# Reviewing a minibinder against a Hahella CBS domain

This site on a CBS domain protein from Hahella poses a mixed chemical problem. A strand offers backbone groups for hydrogen bonding, while the helix and loops around it set hydrophobic side chains beside charges of both signs. A binder has to cover the greasy surface without leaving buried polar groups unpaired.

Target sequence: MNADIKISDFMDTHPAFVAADASIIEAVDILLKKGISGAPVVNEHKHVIGFISEKDCIKKLLLSSYHCDAPATVGEVMHKATVTVDPEASIVDLANYMDDHRPKVYPVVDDGKLVGVISRTHVLMALKQKQLQCSQHS

Starting binder, 88 residues: MKLLKKDGGFLIVIGPLDPLEKRLLREVVAEYPFKSGEQERIIRETAERLLNAEGEPVPVNFKDPEDADAFVAIMAEVEERAAAERNQ

A model of the two together, with the target as the first chain:
């Protein structure tokens, strides 16, 4: 299946992101405001250095609630291996890669710098559009 | 398959590792049940790049999604052990 729909066509170009020295409370605020299940962690040059998810935040906040500890930083909780996508890559190829054990949200990077995010919802929108176009032309 | 990079492969960006994480990376890789000698070679080469990196994120391109999955799992284990040691 060869698709012309690129990641940049459907990605969020105003991506949520967090700094490693931010608290996980600040990260949660961003995730809730944006309505997304995870966000890239970036350095001062907006290069991706990690990823933090709702699941990670829930786990850490639950532990903290038992002991009333100071909130952890994003850097302490984040995953350092981040699967990223190229803005010129195919959304159909991303859809084929997605699976239950793989991320639901992918930072879109250009030369290491964060330029967007693409989620399962964005991919679903793109696949819906592709199906409607196929029905009109077939 | 060109899913994650324009010229093909699966791009994983690994953020900077501190000395504890680097030590743990050596240990986890040494214990990892590689499915093949080719996977072992690829993962050990990737780990060496991370061990030699100095404060910058390291982009790694994996041609096989199973190798990318393996490396993500290795890093998850490193992070879990690091958290456990920091809490002691």
């Amino acid at each position: 299946m060869n698709a012309d729909i690129k990641i940049s066509d459907f990605m969020d170009t105003h991506p949520a992101f967090v700094a490693a020295d931010a608290s996980i409370i600040e990260a949660v605020d961003i995730l809730l405001k944006k309505g997304i299940s995870g966000a890239p962690v970036v350095n001062e040059h907006k290069h991706v250095i990690g990823f933090i998810s709702e699941k990670d935040c829930i786990k850490k906040l639950l532990l903290s609630s038992y002991h009333c500890d100071a909130p952890a930083t994003v850097g302490e909780v984040m995953h350092k291996a981040t699967v990223t996508v190229d803005p010129e890559a195919s959304i159909v190829d991303l859809a084929n890669y997605m699976d239950d054990h793989r991320p639901k949200v992918y930072p879109v990077v250009d030369d290491g710098k964060l330029v967007g995010v693409i989620s399962r919802t964005h991919v679903l929108m793109a696949l819906k559009q592709k199906q409607l176009q196929c029905s009109q032309h077939s | 398959m060109k899913l994650l990079k324009k010229d093909g492969g699966f791009l994983i960006v690994i953020g900077p590792l501190d000395p504890l994480e680097k030590r743990l990376l050596r240990e986890v890789v040494a214990e990892y049940p590689f499915k093949s000698g080719e996977q072992e070679r690829i993962i050990r080469e990737t780990a060496e790049r991370l061990l030699n990196a100095e404060g910058e994120p390291v982009p790694v391109n994996f041609k096989d999604p199973e190798d990318a999955d393996a490396f993500v799992a290795i890093m998850a284990e490193v992070e879990e052990r690091a958290a456990a040691e920091r809490n002691q």

Nothing here has been measured: all structures and effects on binding are computed predictions. Each candidate is made from the reference, the best design so far, and compared with it.

## The Lys80 loop of the target and its surroundings

With G15P and E79D, predicted affinity falls sharply. Binder Gly15 makes a backbone hydrogen bond with target Lys80, whereas proline, which has no amide hydrogen, only rests against Lys80 and Ile49. The neighbouring bond from binder Val13 to target Thr82 also goes. Binder Asp79 gives up target His79 and gains a salt bridge to Lys80. Broken backbone pairing is a likely cause, though neither replacement is isolated.

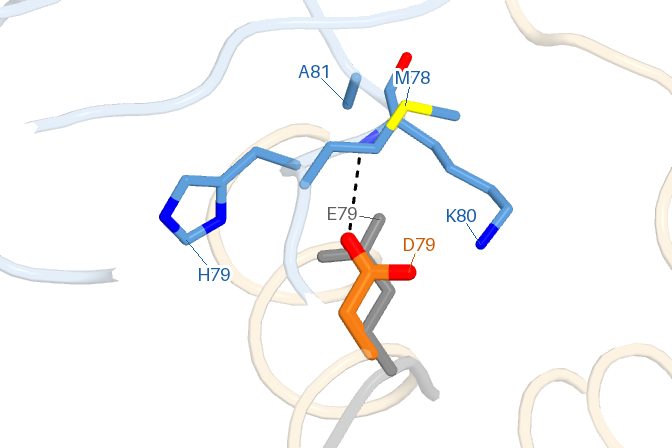
E79D is shown beside target His79 and Lys80, with the old side chain gray, the new one orange and target residues blue. Here and below, any dashes link polar atoms that lie close in one sampled model; the discussion ignores those that don't recur across predictions.

If L4M and P16D go ahead, the reference is expected to remain the better binder. Binder Leu4 lies against target Val85 and pairs with the Asp86 backbone, while methionine only grazes Asp86 and Ala89. Binder Asp16 keeps the backbone bond to target Lys80 but loses proline's contact with Ile49. Either loss could contribute.

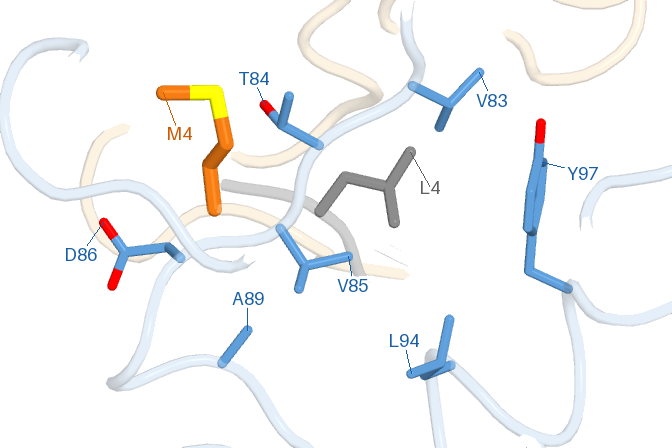
L4M is shown with target Val85, Asp86, Ala89 and Leu94.

Should P16I and E21G be adopted, the target is predicted to be held far more weakly. In the reference, binder Pro16 meets target Ile49, and binder Glu21 forms a salt bridge with target Lys80. The candidate cannot be placed reliably, so its contacts are unknown. Removing both a rigid ring and a charge partner may unsettle this region.

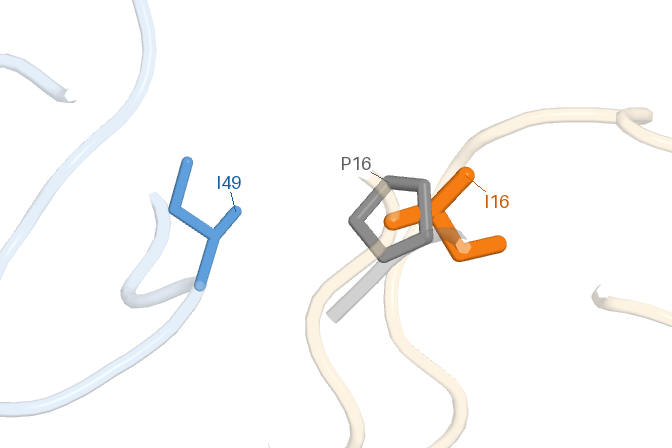
P16I is shown next to target Ile49.

## The paired strands and their flanks

With V13Y and D69K, modelled affinity drops steeply. Binder Tyr13 keeps its backbone bond to target Thr82 and reaches further, to Val109 and Gly112. Binder Lys69, however, loses the aspartate's salt bridge to target Arg102 and finds no lasting partner. Charge reversal is a plausible cause, but the tyrosine may cost something too.

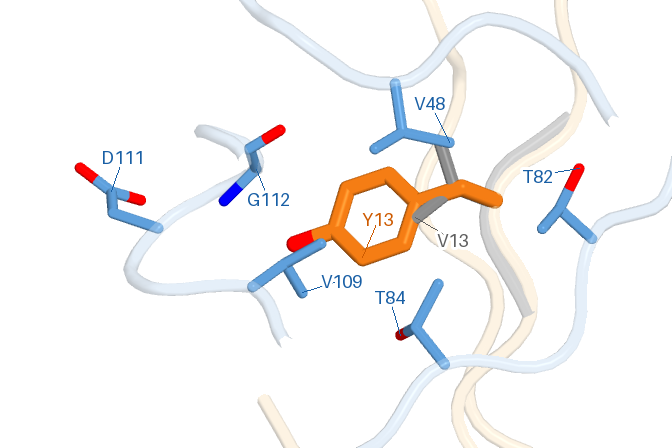
V13Y is shown among target Thr82, Thr84, Val109 and Gly112.

If M1H and K2N go ahead, the reference is predicted to be outperformed, so both are carried forward. Binder Met1 lies against target Tyr97, whereas His1 merely brushes target Asp93, as binder position 2 does before and after. These contacts do not explain the gain.

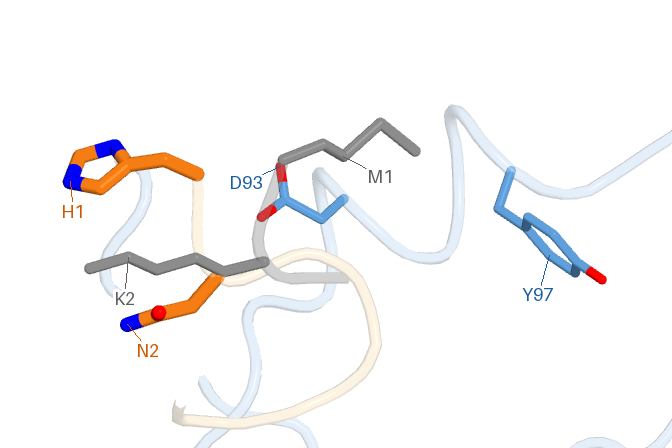
M1H and K2N are shown near target Asp93 and Tyr97.

Should L11K be adopted, the target is expected to be held about as tightly, and the reference stands. Either binder residue bonds to target Thr84 through its own backbone, which probably explains why the side chain matters little.

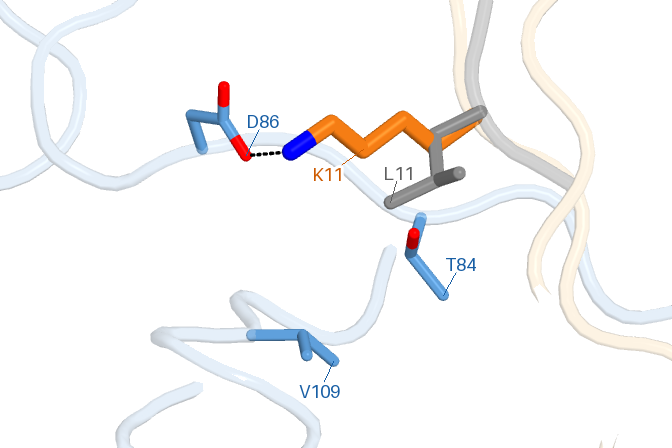
L11K is shown with target Thr84, Asp86 and Val109.

With P65Y and M75W, computed affinity falls. Binder position 65 still touches target Tyr97. Binder Trp75 adds target Lys80 to methionine's contact with Ala81, and Lys80 now lies against binder Glu21 instead of Leu17. Extra bulk or the loss of proline's rigidity may be responsible, but the contacts do not settle it.

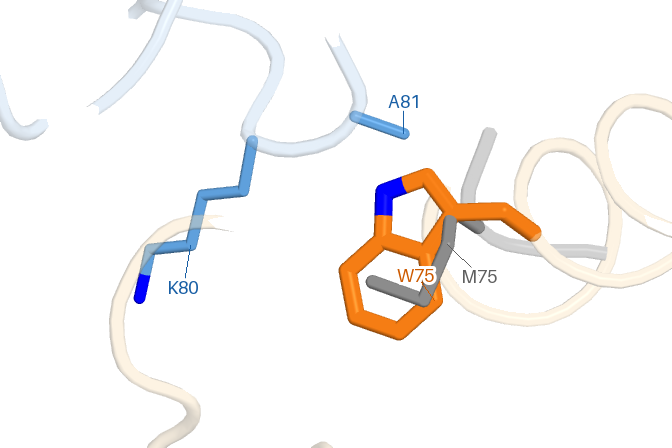
M75W is shown beside target Lys80 and Ala81.

If I12V and N87A go ahead, the candidate is predicted to outperform the reference, and it becomes the new one. Binder Val12 keeps isoleucine's contact with target Ala81 but loses Val83, while binder position 87 has no persistent target contact in either form. The contacts offer no reason for the gain, and neither replacement can take sole credit.

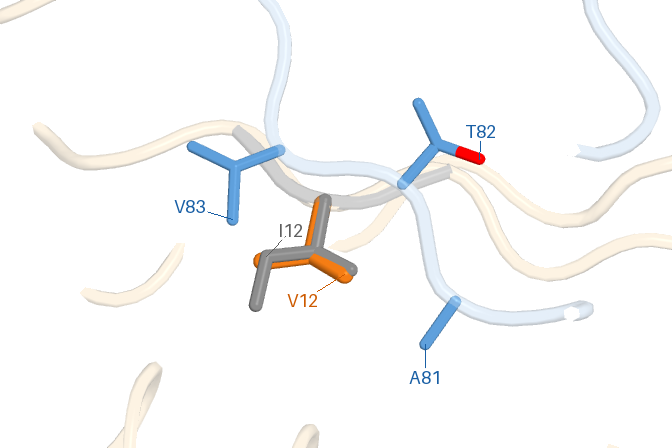
I12V is shown with target Ala81, Thr82 and Val83.

Should K6H and V13Y be adopted, the modelled hold on the target weakens. Binder Lys6 makes a backbone hydrogen bond to target Asp86 and touches Glu88, and histidine does neither. Nearby, binder Leu4 loses target Asp86 and Leu94. Binder Tyr13 again reaches target Val109, apparently without making up for the loosened loop.

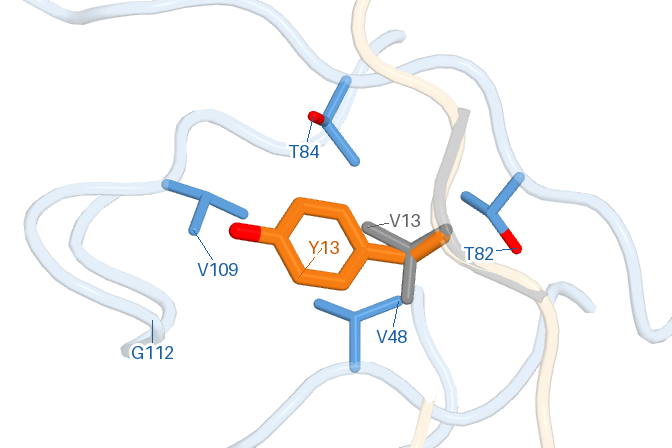
V13Y is shown with target Val48, Thr82, Thr84 and Val109.

With L11K, now on the updated reference, predicted affinity stays about where it was. Binder Lys11 keeps the backbone pairing with target Thr84, loses the other hydrogen bond to it and forms a salt bridge with target Asp86. That ion pair may barely repay the cost of shedding water. Leucine is retained.

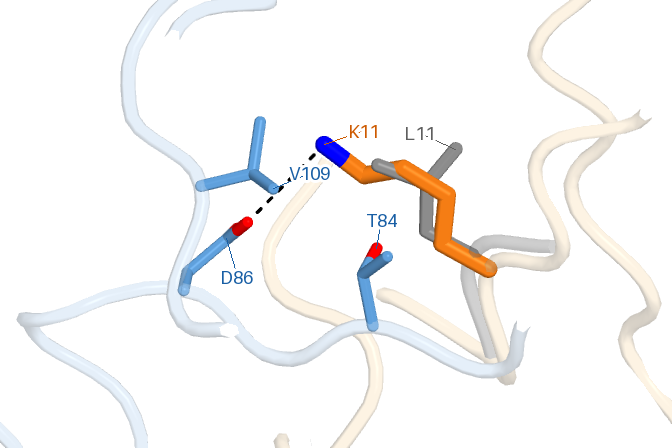
L11K is shown alongside target Thr84, Asp86 and Val109.

If L11N and D69Y go ahead, the reference is expected to bind better. Binder Asn11 keeps only the backbone pairing with target Thr84. Binder Tyr69 touches and hydrogen-bonds to target Arg102 but cannot offset its charge. Binder Leu4 also loses target Val85, Asp86 and Leu94, so the cost may be spread across the interface.

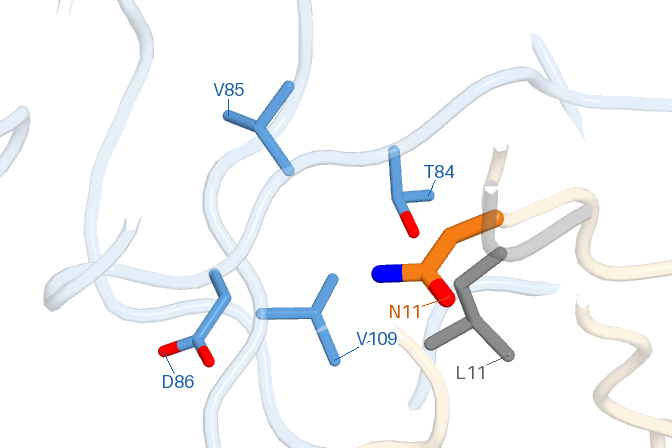
L11N is shown with target Thr84, Val85 and Asp86.

Should V13T be adopted, the target is predicted to be held about equally well, and valine stays. Binder Thr13 gives up side-chain contact with target Thr84 but preserves the backbone bond to Thr82. Both side chains are small and beta-branched, a shape that suits strands and may be enough here.

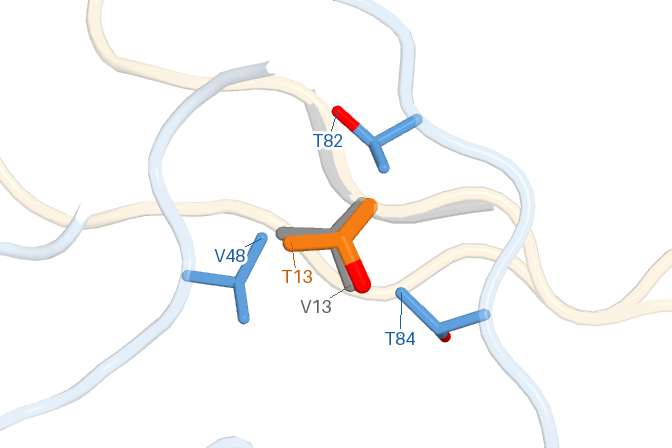
V13T is shown near target Val48, Thr82 and Thr84.

With F10V, computed affinity rises, and the replacement joins the reference. Binder position 10 lies against target Tyr97 before and after, so the contacts leave the gain unexplained. Valine may favor the strand conformation or fit more easily than a phenyl ring.

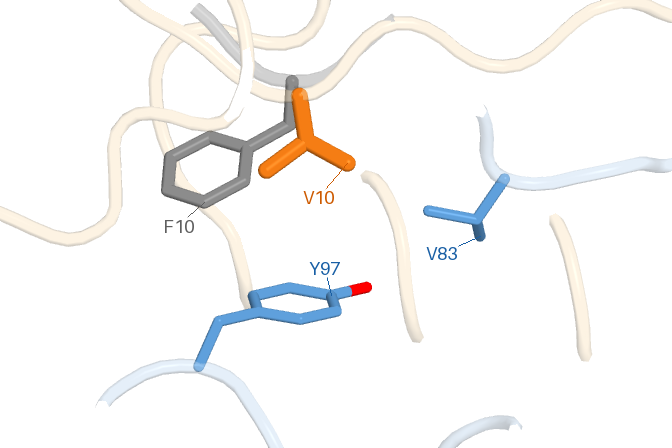
F10V is shown with target Val83 and Tyr97.

If V13L and M75R go ahead, the reference remains the better binder in the prediction. Binder Leu13 adds contacts with target Val48, Val109 and Gly112, but binder Arg75 brings a positive charge close to target Lys80. Binder Pro16 and Leu17 both let go of that lysine, and Pro16 leaves target Ile49. Repulsion is a reasonable inference, although the larger leucine may share the blame.

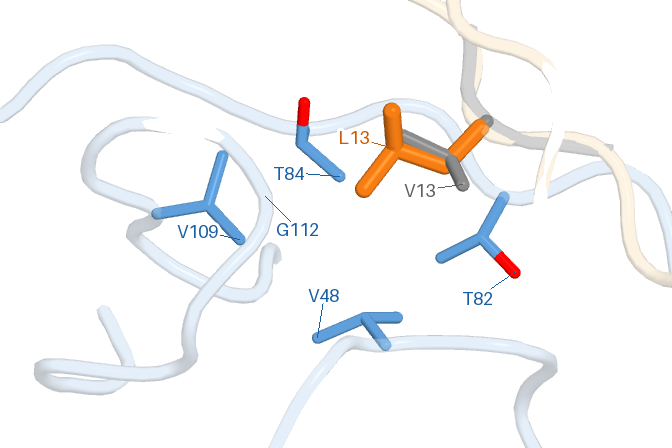
V13L is shown among target Val48, Thr84, Val109 and Gly112.

## The target helix and adjoining loops

Should K5R and D69E be adopted, the expected hold on the target is about the same, and neither is kept. Binder Arg5 skims target Asp86 and Ala89 as lysine does. Binder Glu69 preserves the reference's hydrogen bond to target His101 and salt bridge to Arg102, suggesting that charge matters more than length here.

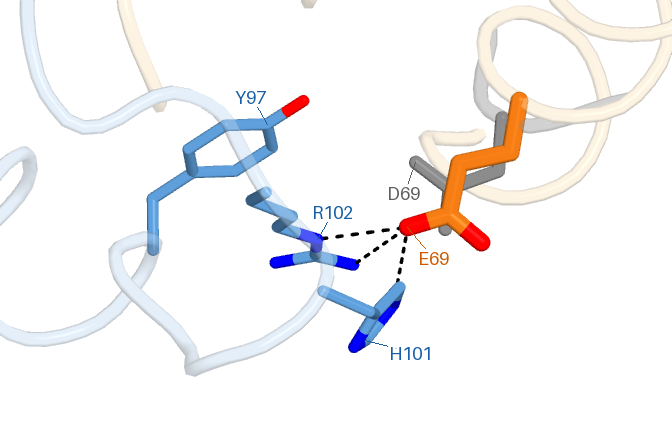
D69E is shown with target Tyr97, His101 and Arg102.

With L3F and K5M, modelled affinity is essentially unchanged, and the reference stands. Binder Phe3 adds glancing contacts with target Leu94 and Tyr97 to those with Ala89 and Asp93, while binder Met5 grazes only target Asp86. Both positions seem too loosely engaged to matter much.

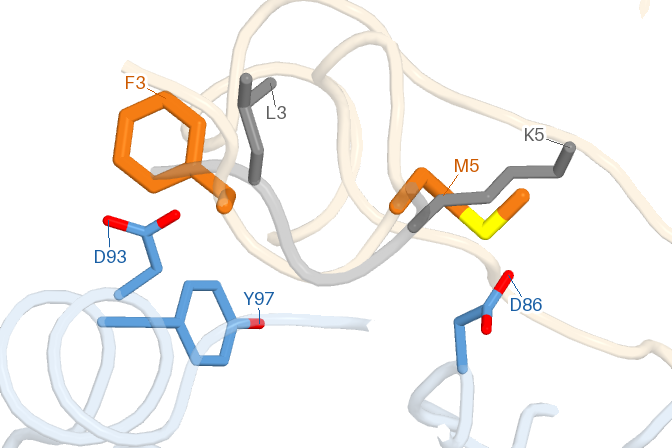
L3F and K5M are shown near target Asp86, Asp93 and Tyr97.

If L4Y goes ahead, the reference is predicted to be roughly matched, and it stays in place. Binder Leu4 covers target Val85, Leu94 and Tyr97 and pairs with the Asp86 backbone, whereas tyrosine hardly reaches Asp86. Binder Leu3 takes over the backbone bond and much of the packing, which probably compensates.

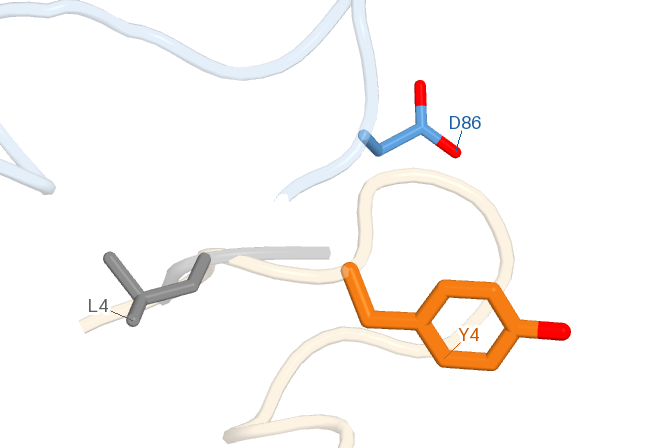
L4Y is shown beside target Asp86, with the old binder laid onto the new pose.

Should L4F and E79D be adopted, the target is expected to be held about as tightly, so neither is carried forward. Binder Phe4 covers the same hydrophobic patch as leucine, without the backbone bond to target Asp86. Binder Asp79 loses the hydrogen bond to target His79 but still touches it and bonds to the Lys80 backbone. This tolerance points to G15P as the likelier cause of the earlier large loss with E79D.

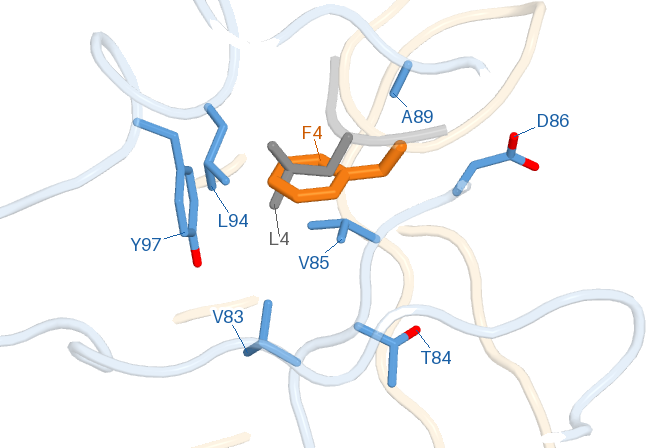
L4F is shown among target Val85, Asp86, Leu94 and Tyr97.

## The whole interface

The best design of the series carries M1H, K2N, F10V, I12V and N87A. It is predicted to bind far better than the start, and its interface is modelled with confidence.

Final sequence: HNLLKKDGGVLVVIGPLDPLEKRLLREVVAEYPFKSGEQERIIRETAERLLNAEGEPVPVNFKDPEDADAFVAIMAEVEERAAAERAQ

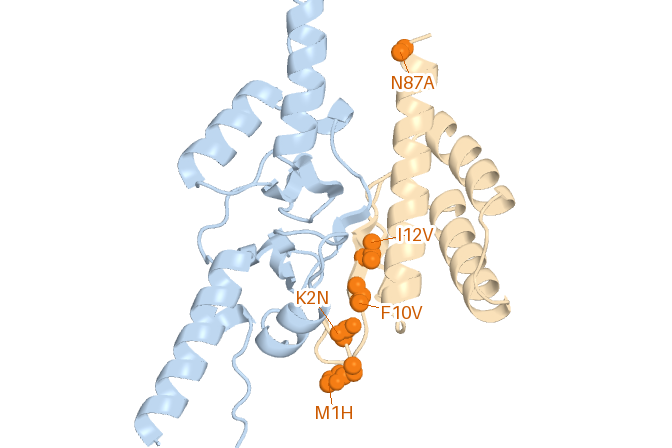
The final complex is shown with the target pale blue, the binder pale orange and side chains that differ from the start as orange spheres.

The predictions favor a binder whose positions 11, 13 and 15 pair through the backbone with target Thr84, Thr82 and Lys80. Compact, beta-branched side chains suit this strand: valine at 10, valine or threonine at 13, and valine at 12, though that is tested only alongside N87A. Position 11 accepts leucine or lysine.

Around target Lys80 and Ile49, the favored binder keeps Gly15, Pro16, an acidic Glu21 and Met75, with either acid apparently tolerated at 79. On the other flank, it places a hydrophobic side chain from position 4, or from 3 in its stead, over target Val85 and Leu94. It also keeps binder Lys6 by target Asp86 and Glu88, offers an acid at 69 to target Arg102, and begins with histidine and asparagine.

The predictions argue against replacing binder Gly15 or Pro16, enlarging 13 or 75, removing the acid at 69, or putting positive charge near target Lys80 or Arg102, although each warning rests on paired replacements. They favor intact backbone pairing and matched charges over simply touching more of the target.